Designing an antibody Fv against a cyanobacterial acyl carrier protein

This site on the acyl carrier protein of Cyanophyceae poses a problem of mixed chemistry. One loop presents arginine and lysine, a helical stretch presents two aspartates, and hydrophobic residues share the surface with hydrogen-bonding groups. A binder has to accommodate all of them at once.

Target sequence: MQSHESQDIERSVCELLKDIVGSQRQLCLRHRLVKDLKIDSDVLSFEFAIPLQEKLKIDVPDDEWLNVYTIEDAINLLKRYQSK

Starting Fv: VH: EVQLVESGPALVKPTQTLTLTCSFSGFSVSDSDIYISWIRQPPGKALEWLALIDLDEDSNYITYSSSLKTRLTISKDTSKSQVVLTMTNMDPVDTATYYCARLTFLDPSGNTGLDLWGRGTLVTVSS VL: QPVLTQPPSASGTPGQRVTISCSGSSSKIGRVIISWYQQVPGTAPKLLIYGNNQRPSGVPDRFSGSKSATSASLAISGLQSEDEADYYCAAKLGFGEPNVVFGGGTKLTVL

Predicted complex (target, then binder):
């Protein structure tokens, strides 16, 4: 049950990032969203964080996203608010 | 001892380029979570953030104040434990104390803060 | 660029509780992370509060931070004469970006 839900979060994060940076891009959990993937902060807010929360039906306080630096950080944040 | 020391000229003429050096010691640059920031403060006025650079040797991450970015250049030489700020076309309104400060991750939640500041160096721009 | 608004001054007497507010002009405070800095006259600023409400080691627990959707506050309880200083809020605005911008500062006078 939790393993399946964790896979849904990871899959959704990776799929959306590939939509933003290109489907051919190799992604690693340690990749930094701004520094490595070169995604603008505004794009991360409107095209990543908001759509993820809508798709996964997870409600994350807006300022929690500001401390997300890596792909893994995003996954862990979503897992934390999914299970409360 | 962990410290940051600002150095540069005390007096600059209008239109000249200011070069400031931040010398850091007592902490390792091999950690990927350390940044150096420059902040200025005109006499009797508020703090103003200028620029930030990642000390990670594998990173080229730099950001500048949007209002001043055309006048600012920040660079690092980690082998000398130095960060350098250059500000072009100085004007009397740029008279201020210039600080360098360390920004670090303060907890596992990813919170950051300017936890170490130099003493500052006063730069006067006068004709 | 966002402007953080603080009252230019505040005052209190020893032993009282004082609050200093920080609000945003163009963005909601609920979307940013607030830190607070203390600057004693003639010295460099010192980190007082980070992560909206966290105290670094060595900062007395009479200093506290809070944040709502519309404002952030620094509270100082048990006010002491050495608390006379300038206080700055600072906001982290960018998703995944470490930099901050400063408010205009509040001069606290201890009567």
């Amino acid at each position: 049950m939790q393993s399946h839900e964790s896979q849904d979060i990871e899959r959704s994060v990776c799929e959306l990032l590939k939509d933003i940076v290109g489907s051919q891009r190799q992604l690693c959990l340690r990749h930094r969203l701004v520094k490595d993937l070169k995604i603008d902060s505004d794009v991360l807010s409107f095209e990543f964080a908001i759509p993820l929360q809508e798709k996964l039906k997870i409600d994350v306080p807006d300022d929690e996203w500001l401390n997300v630096y890596t792909i893994e950080d995003a996954i862990n944040l979503l897992k934390r608010y999914q299970s409360k | 001892e962990v410290q940051l020391v600002e150095s540069g000229p005390a007096l600059v003429k209008p239109t000249q380029t200011l070069t400031l050096t931040c010398s850091f010691s007592g902490f390792s640059v091999s950690d990927s979570d350390i940044y150096i920031s420059w902040i200025r403060q005109p006499p009797g006025k508020a703090l103003e953030w200028l620029a930030l650079i990642d000390l990670d040797e594998d990173s080229n991450y730099i950001t500048y104040s949007s209002s001043l970015k055309t006048r600012l250049t920040i660079s690092k030489d980690t082998s000398k434990s130095q960060v350098v700020l250059t500000m072009t076309n100085m004007d009397p309104v740029d008279t201020a104390t210039y600080y360098c400060a360390r920004l670090t991750f303060l907890d596992p939640s990813g919170n950051t803060g300017l936890d170490l500041w130099g003493r500052g160096t006063l730069v006067t721009v006068s004709s | 660029q966002p402007v953080l608004t603080q009252p230019p001054s505040a005052s209190g007497t020893p032993g009282q509780r004082v609050t200093i507010s920080c609000s945003g002009s163009s963005s909601k405070i609920g979307r940013v992370i607030i830190s607070w800095y203390q600057q004693v006259p003639g010295t460099a600023p010192k980190l007082l509060i980070y992560g909206n409400n966290q105290r670094p080691s060595g900062v007395p627990d009479r200093f506290s931070g809070s944040k709502s959707a519309t404002s952030a506050s620094l509270a100082i309880s048990g006010l002491q004469s050495e608390d006379e200083a300038d206080y700055y809020c600072a906001a982290k605005l960018g998703f995944g970006e470490p930099n901050v911008v400063f408010g205009g500062g509040t001069k606290l006078t201890v009567l």

Every structure and binding outcome described here comes from a predictive model, not from measurement. Binder residues are marked VH or VL and numbered sequentially along each chain; unmarked residues belong to the target. Each variant is built on and compared with the reference, the best design so far, initially the starting Fv.

What happens with VH Phe105Ile, in CDR-H3?

Prediction: Predicted affinity is essentially unchanged, and the reference stays. Isoleucine rests against the target's Tyr69 as phenylalanine does, although VH Tyr35 loses its packing with Lys35. An aromatic ring seems unnecessary for the Tyr69 contact.

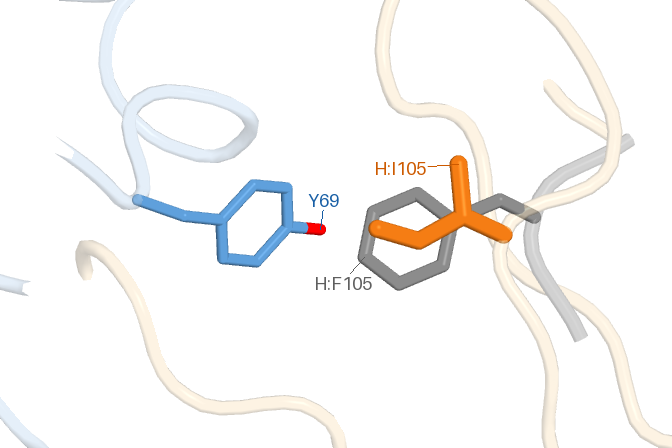
VH Phe105Ile beside Tyr69, with the old side chain gray, the new one orange and the target blue. Dashes in these pictures mark polar contacts in a single prediction; the text goes by what most predictions agree on, which may be fewer bonds.

How does VH Gly110Arg, in the same loop, fare?

Prediction: It comes out level in the prediction and is not kept. Glycine only grazes Asn67 and Tyr69, whereas arginine lies against both and forms a salt bridge with Asp73. Meanwhile VL Glu97 approaches the like-charged Asp40 and VL Phe95 stops packing against Ser41, which may offset the new contacts.

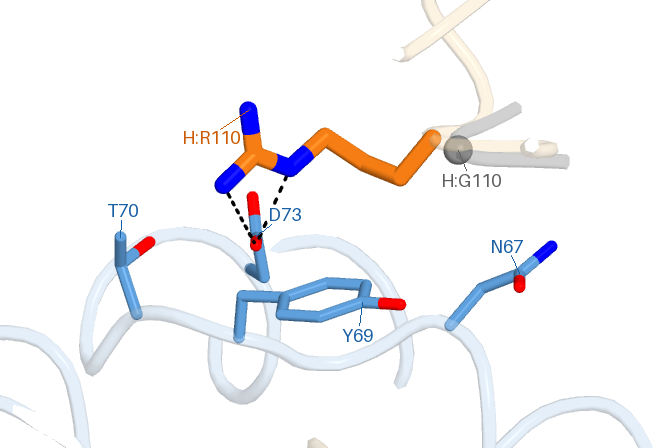
VH Gly110Arg with target Asn67, Tyr69, Thr70 and Asp73.

What follows from VL Ile33Tyr in CDR-L1 together with VL Glu97Tyr in CDR-L3?

Prediction: A large predicted loss, so both are dropped. In the reference, VL Ile33 makes a hydrophobic contact with Leu66, and VL Glu97 meets Ser41. The variant cannot be placed reliably on the target. The bulky rings may fit poorly, but neither mutation can be singled out.

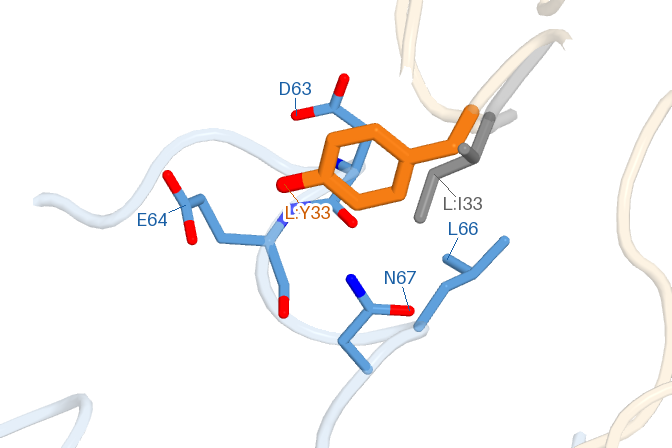
VL Ile33Tyr, overlaid on the reference pose, with target Asp63, Glu64, Leu66 and Asn67.

What does VH Phe105Leu do?

Prediction: The modelled interface holds about steady, and phenylalanine stays. Leucine makes no lasting contact with Tyr69, and the backbone hydrogen bond between VL Gly96 and Leu66 also disappears. Together with the isoleucine result, this suggests that packing from VH position 105 contributes little.

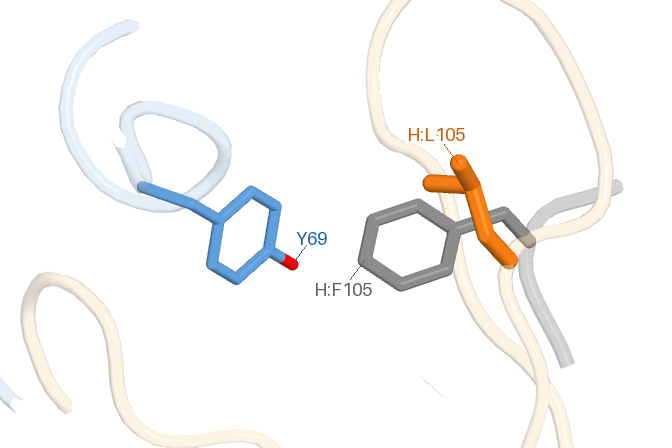
VH Phe105Leu with target Tyr69.

How does VH Asp54Val in CDR-H2, paired with VL Gly30Thr in CDR-L1, compare?

Prediction: The pair comes out behind in the prediction and is discarded. Valine touches Lys35 but cannot replace the aspartate's salt bridge, while VL position 30 only skims Asp63 either way. VH Tyr35 loses its hold on Lys35, and VL Phe95 its packing with Ser41. New contacts, including a salt bridge from VH Asp56 to Lys35, apparently fail to compensate. The disturbed polar network around Lys35 is a plausible cause, though the mutations are not tested separately.

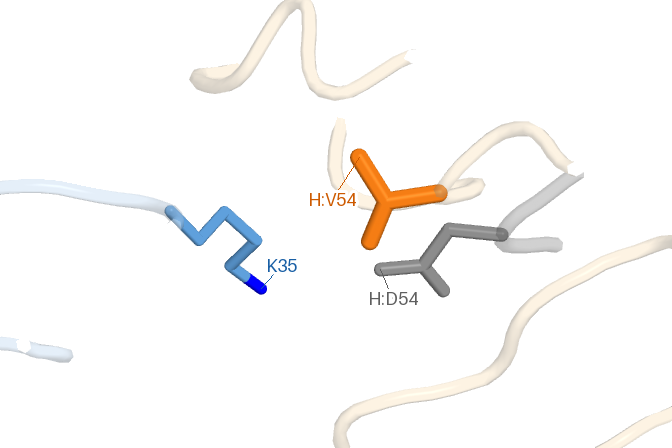
VH Asp54Val with target Lys35.

What about VH Tyr61Gln in CDR-H2 with VL Lys92Val in CDR-L3?

Prediction: Predicted affinity decreases sharply, and the reference stands. There, VH Tyr61 lies against Val34 and Lys35, while VL Lys92 hydrogen-bonds to Asn67, Tyr69 and the backbone of Leu66. No dependable binding geometry emerges for the variant. Glutamine lacks the ring and valine has no side-chain donor, so either mutation could be responsible.

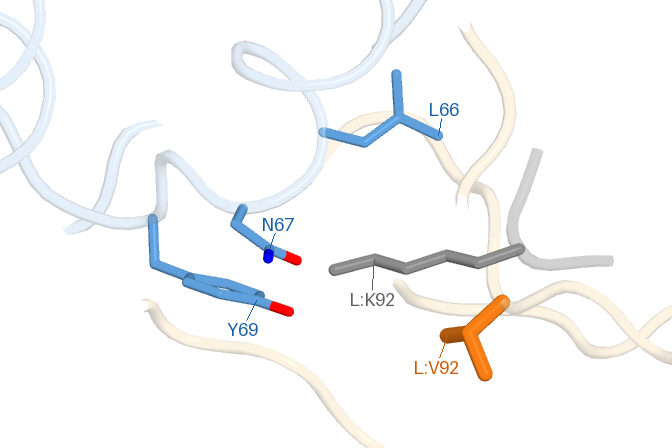
VL Lys92Val, overlaid on the reference pose, with target Leu66, Asn67 and Tyr69.

What is the effect of VH Ser59Val in CDR-H2 with VL Lys92Glu?

Prediction: The variant falls far behind in the prediction and is set aside. Its placement is uncertain, so only the old contacts offer clues. VH Ser59 scarcely reaches Lys35, whereas VL Lys92 anchors a cluster of hydrogen bonds. Replacing that positive donor with a negative acceptor is the likelier cause.

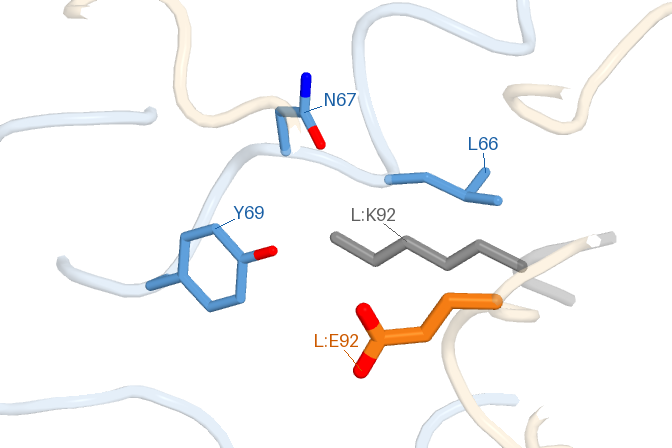
VL Lys92Glu, overlaid on the reference pose, with target Leu66, Asn67 and Tyr69.

How do VL Leu93Asp and VL Gly96Gln, both in CDR-L3, fare together?

Prediction: The modelled interface deteriorates, and neither is retained. In the reference, VL Leu93 brushes Leu66, and VL Gly96 bonds to it backbone to backbone. The variant yields no trustworthy pose. Adding a charge or losing glycine's flexibility might distort the loop, but this is conjecture.

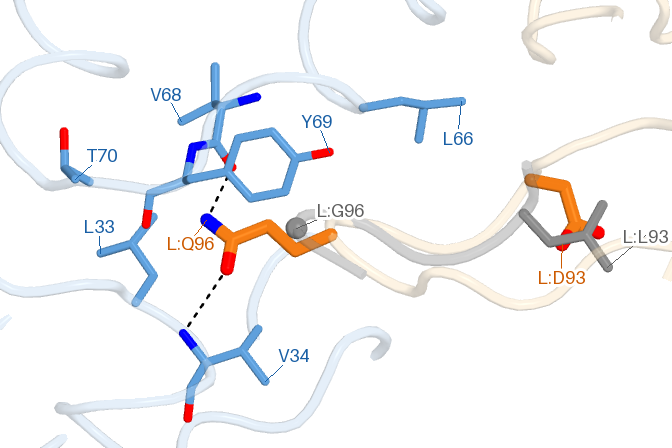
VL Gly96Gln and VL Leu93Asp with target Leu33, Val34, Leu66, Val68, Tyr69 and Thr70.

What happens with VH Tyr61Phe and VL Leu93Val?

Prediction: Predicted affinity increases, and this variant becomes the reference. Phenylalanine keeps the ring against Val34 and Lys35, and valine, like leucine, hardly meets Leu66. The changes lie elsewhere: Arg32 gains a hydrogen bond from VH Tyr35 and a salt bridge from VL Glu97, VL Phe95 shifts its packing from Ser41 to Ala49, and VL Gly96 loses its bond to Leu66. The benefit may therefore be indirect, and cannot be assigned to either mutation alone.

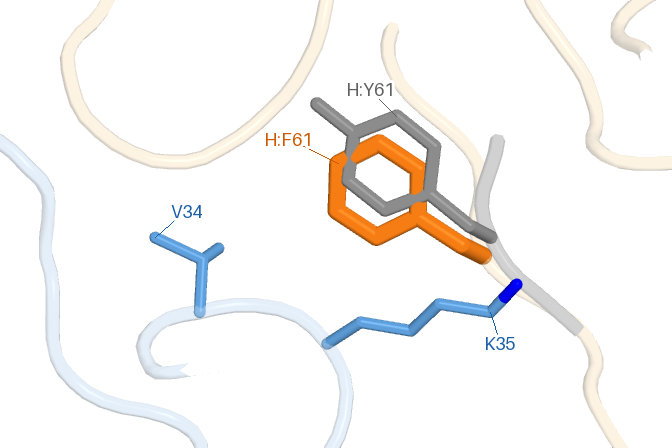
VH Tyr61Phe with target Val34 and Lys35.

What does VH Ser109Ile, in CDR-H3, change?

Prediction: There is no clear predicted gain or loss, so serine remains. A backbone hydrogen bond to Asn67 gives way to packing against the same residue. VL Phe95 picks up Leu66 and VL Gly96 bonds to the Val68 backbone, yet overall the exchange appears even.

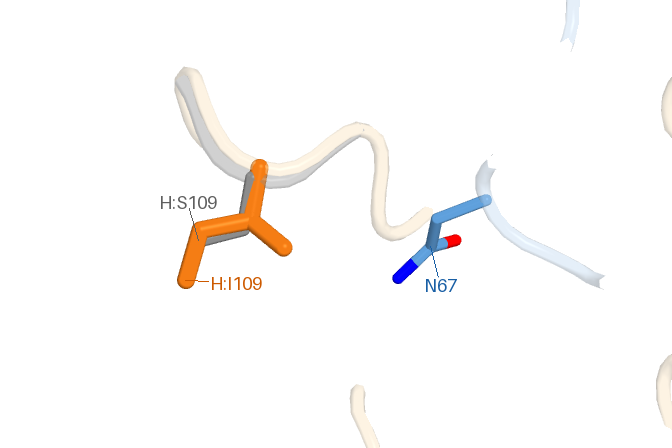
VH Ser109Ile with target Asn67.

How does VL Phe95Leu, in CDR-L3, compare?

Prediction: Predicted affinity stays about the same, and the reference is unchanged. Phenylalanine nestles among Leu44, Ser45, Ala49, Trp65 and Val68. Leucine contacts Leu44, Trp65 and Leu66 and preserves the backbone hydrogen bond to Ser41, although VH Gly110 loses one to Tyr69. This hydrophobic patch seems to accept either side chain.

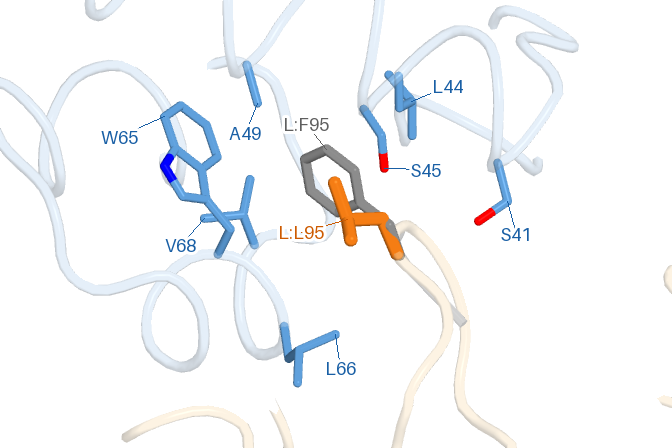
VL Phe95Leu with target Ser41, Leu44, Ser45, Ala49, Trp65, Leu66 and Val68.

What follows from VL Lys92Arg with VL Gly94Ser, both in CDR-L3?

Prediction: The modelled interface improves, and both mutations are carried forward. In the outgoing reference, lysine bonds to the Leu66 backbone and leans on Tyr69. Arginine keeps these contacts, packs against Leu66 and hydrogen-bonds to Asn67 and Tyr69. VL position 94 stays at the fringe of Ser41 and Leu66. Elsewhere, Arg32 trades VH Asp33 and VH Tyr35 for VH Asp56. Arginine's broad array of donors plausibly explains the result, though serine may contribute.

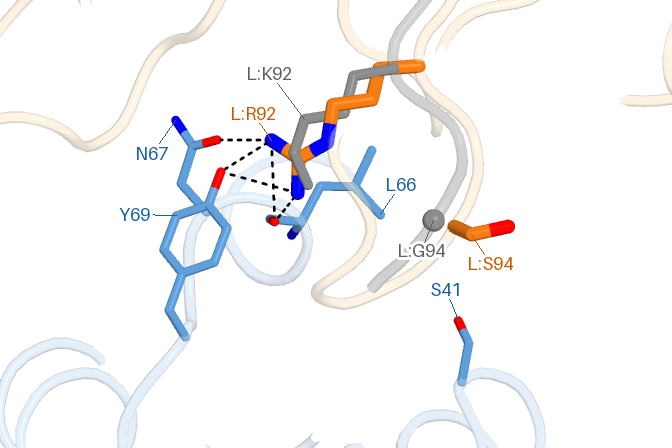
VL Lys92Arg and VL Gly94Ser with target Ser41, Leu66, Asn67 and Tyr69.

What is the effect of VL Pro98Met, further along CDR-L3?

Prediction: It comes out ahead in the prediction and becomes the reference. Proline has no stable target contact, while the longer, flexible methionine reaches Tyr69, taking over that packing from VL Arg92. In addition, VH Asp33 forms salt bridges with Arg32 and Lys35, and VL Phe95 meets Phe48. Both the new hydrophobic contact and release from proline's rigid backbone may help.

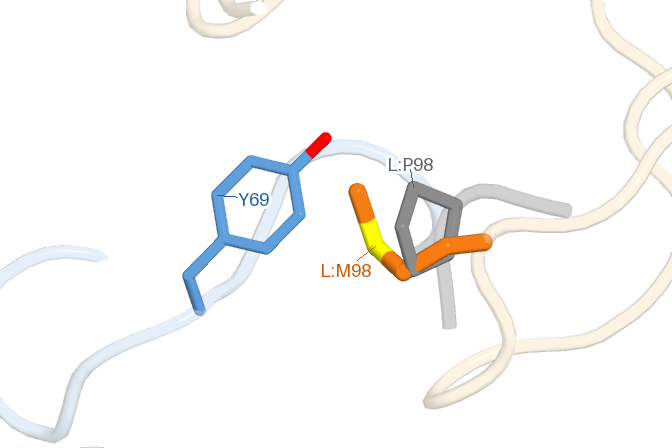
VL Pro98Met with target Tyr69.

What does VL Arg92Glu do?

Prediction: Predicted affinity decreases steeply, so arginine stays. Glutamate cannot donate the hydrogen bonds that arginine makes with Leu66, Asn67 and Tyr69, and the complex no longer settles into a credible arrangement. This single mutation isolates the position and supports the suspicion about VL Lys92Glu.

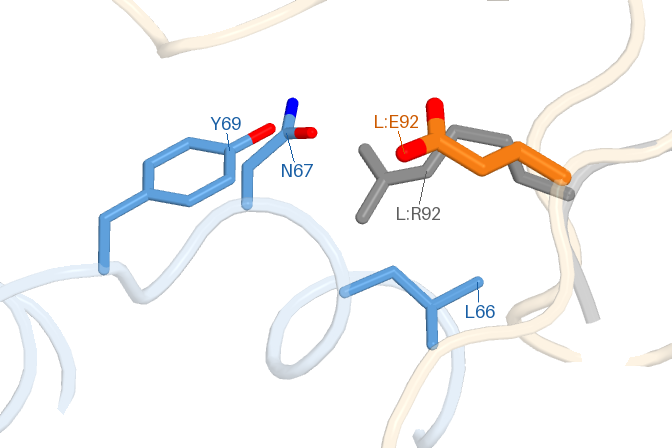
VL Arg92Glu, overlaid on the reference pose, with target Leu66, Asn67 and Tyr69.

How do VH Phe61Tyr and VL Arg92Tyr fare together?

Prediction: They bring a large predicted loss and are rejected. The variant's contacts cannot be read with confidence. Tyrosine at VH position 61 sits against Val34 and Lys35 in earlier references, so suspicion falls on VL position 92, where a rigid, neutral ring probably cannot reproduce arginine's hydrogen bonds.

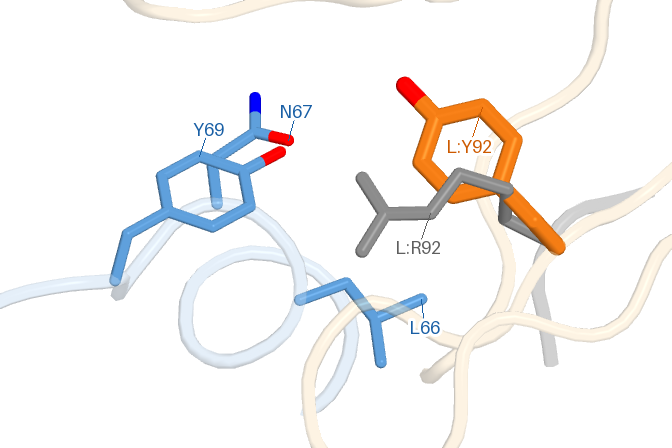
VL Arg92Tyr, overlaid on the reference pose, with target Leu66, Asn67 and Tyr69.

What happens when VH Ser109Ile is combined with VL Val93Arg?

Prediction: The modelled interface deteriorates greatly, and neither is kept. VH position 109 loses its backbone hydrogen bond and only grazes Asn67, VL position 93 remains marginal to Leu66, and VH Phe61 slips off Lys35. These modest changes do not explain so large an effect. VH Ser109Ile is neutral on an earlier reference, which points toward the arginine or the combination.

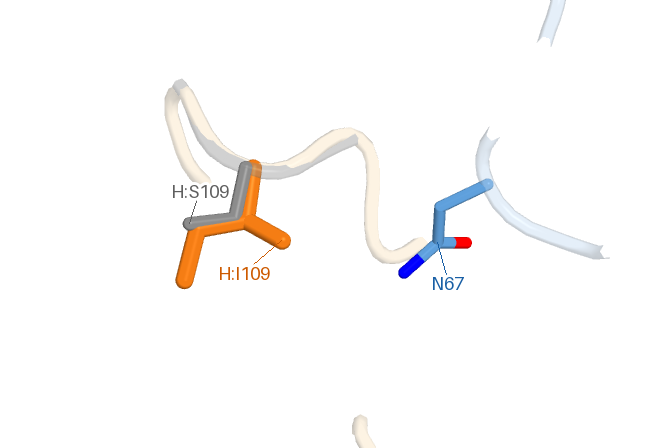
VH Ser109Ile with target Asn67.

The best design overall carries VH Tyr61Phe with VL Lys92Arg, VL Leu93Val, VL Gly94Ser and VL Pro98Met. It comes out far ahead of the starting Fv in the prediction, with a confidently modelled interface.

Final Fv: VH: EVQLVESGPALVKPTQTLTLTCSFSGFSVSDSDIYISWIRQPPGKALEWLALIDLDEDSNFITYSSSLKTRLTISKDTSKSQVVLTMTNMDPVDTATYYCARLTFLDPSGNTGLDLWGRGTLVTVSS VL: QPVLTQPPSASGTPGQRVTISCSGSSSKIGRVIISWYQQVPGTAPKLLIYGNNQRPSGVPDRFSGSKSATSASLAISGLQSEDEADYYCAARVSFGEMNVVFGGGTKLTVL

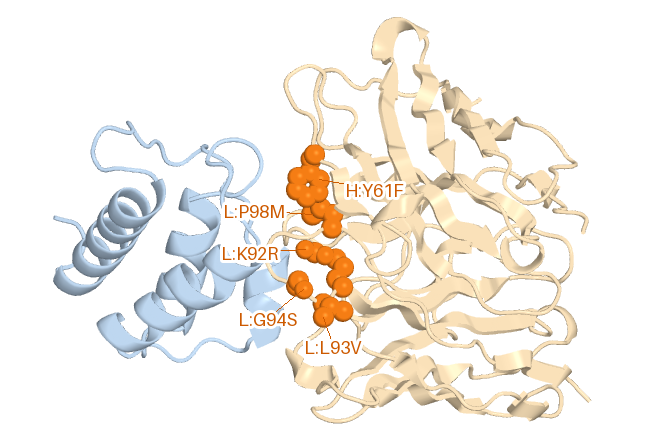
The final complex, with the target pale blue, the binder pale orange and side chains that differ from the start as orange spheres.

Against this target, the predictions favor a long, positive hydrogen-bond donor at VL position 92, facing Leu66, Asn67 and Tyr69; the best design uses arginine. They favor methionine over proline at VL position 98, beside Tyr69, and accept phenylalanine or leucine at VL position 95, against Leu44 and Trp65. The favored design also matches charges: VH Asp33, VH Asp54 and VH Asp56 surround Arg32 and Lys35, while VL Arg31 and VL Lys67 pair with Asp62 and Asp63. VH Phe61 covers Val34 and Lys35, and VL Ile33 meets Leu66. The single mutations at VH positions 105, 109 and 110 make little predicted difference.

The clearest thing to avoid is glutamate at VL position 92. On the weaker evidence of paired mutations, the predictions also disfavor valine or tyrosine there, a charge at VL position 93, replacing VL Gly96, tyrosines at VL positions 33 and 97, and losing either the acid at VH position 54 or the ring at VH position 61.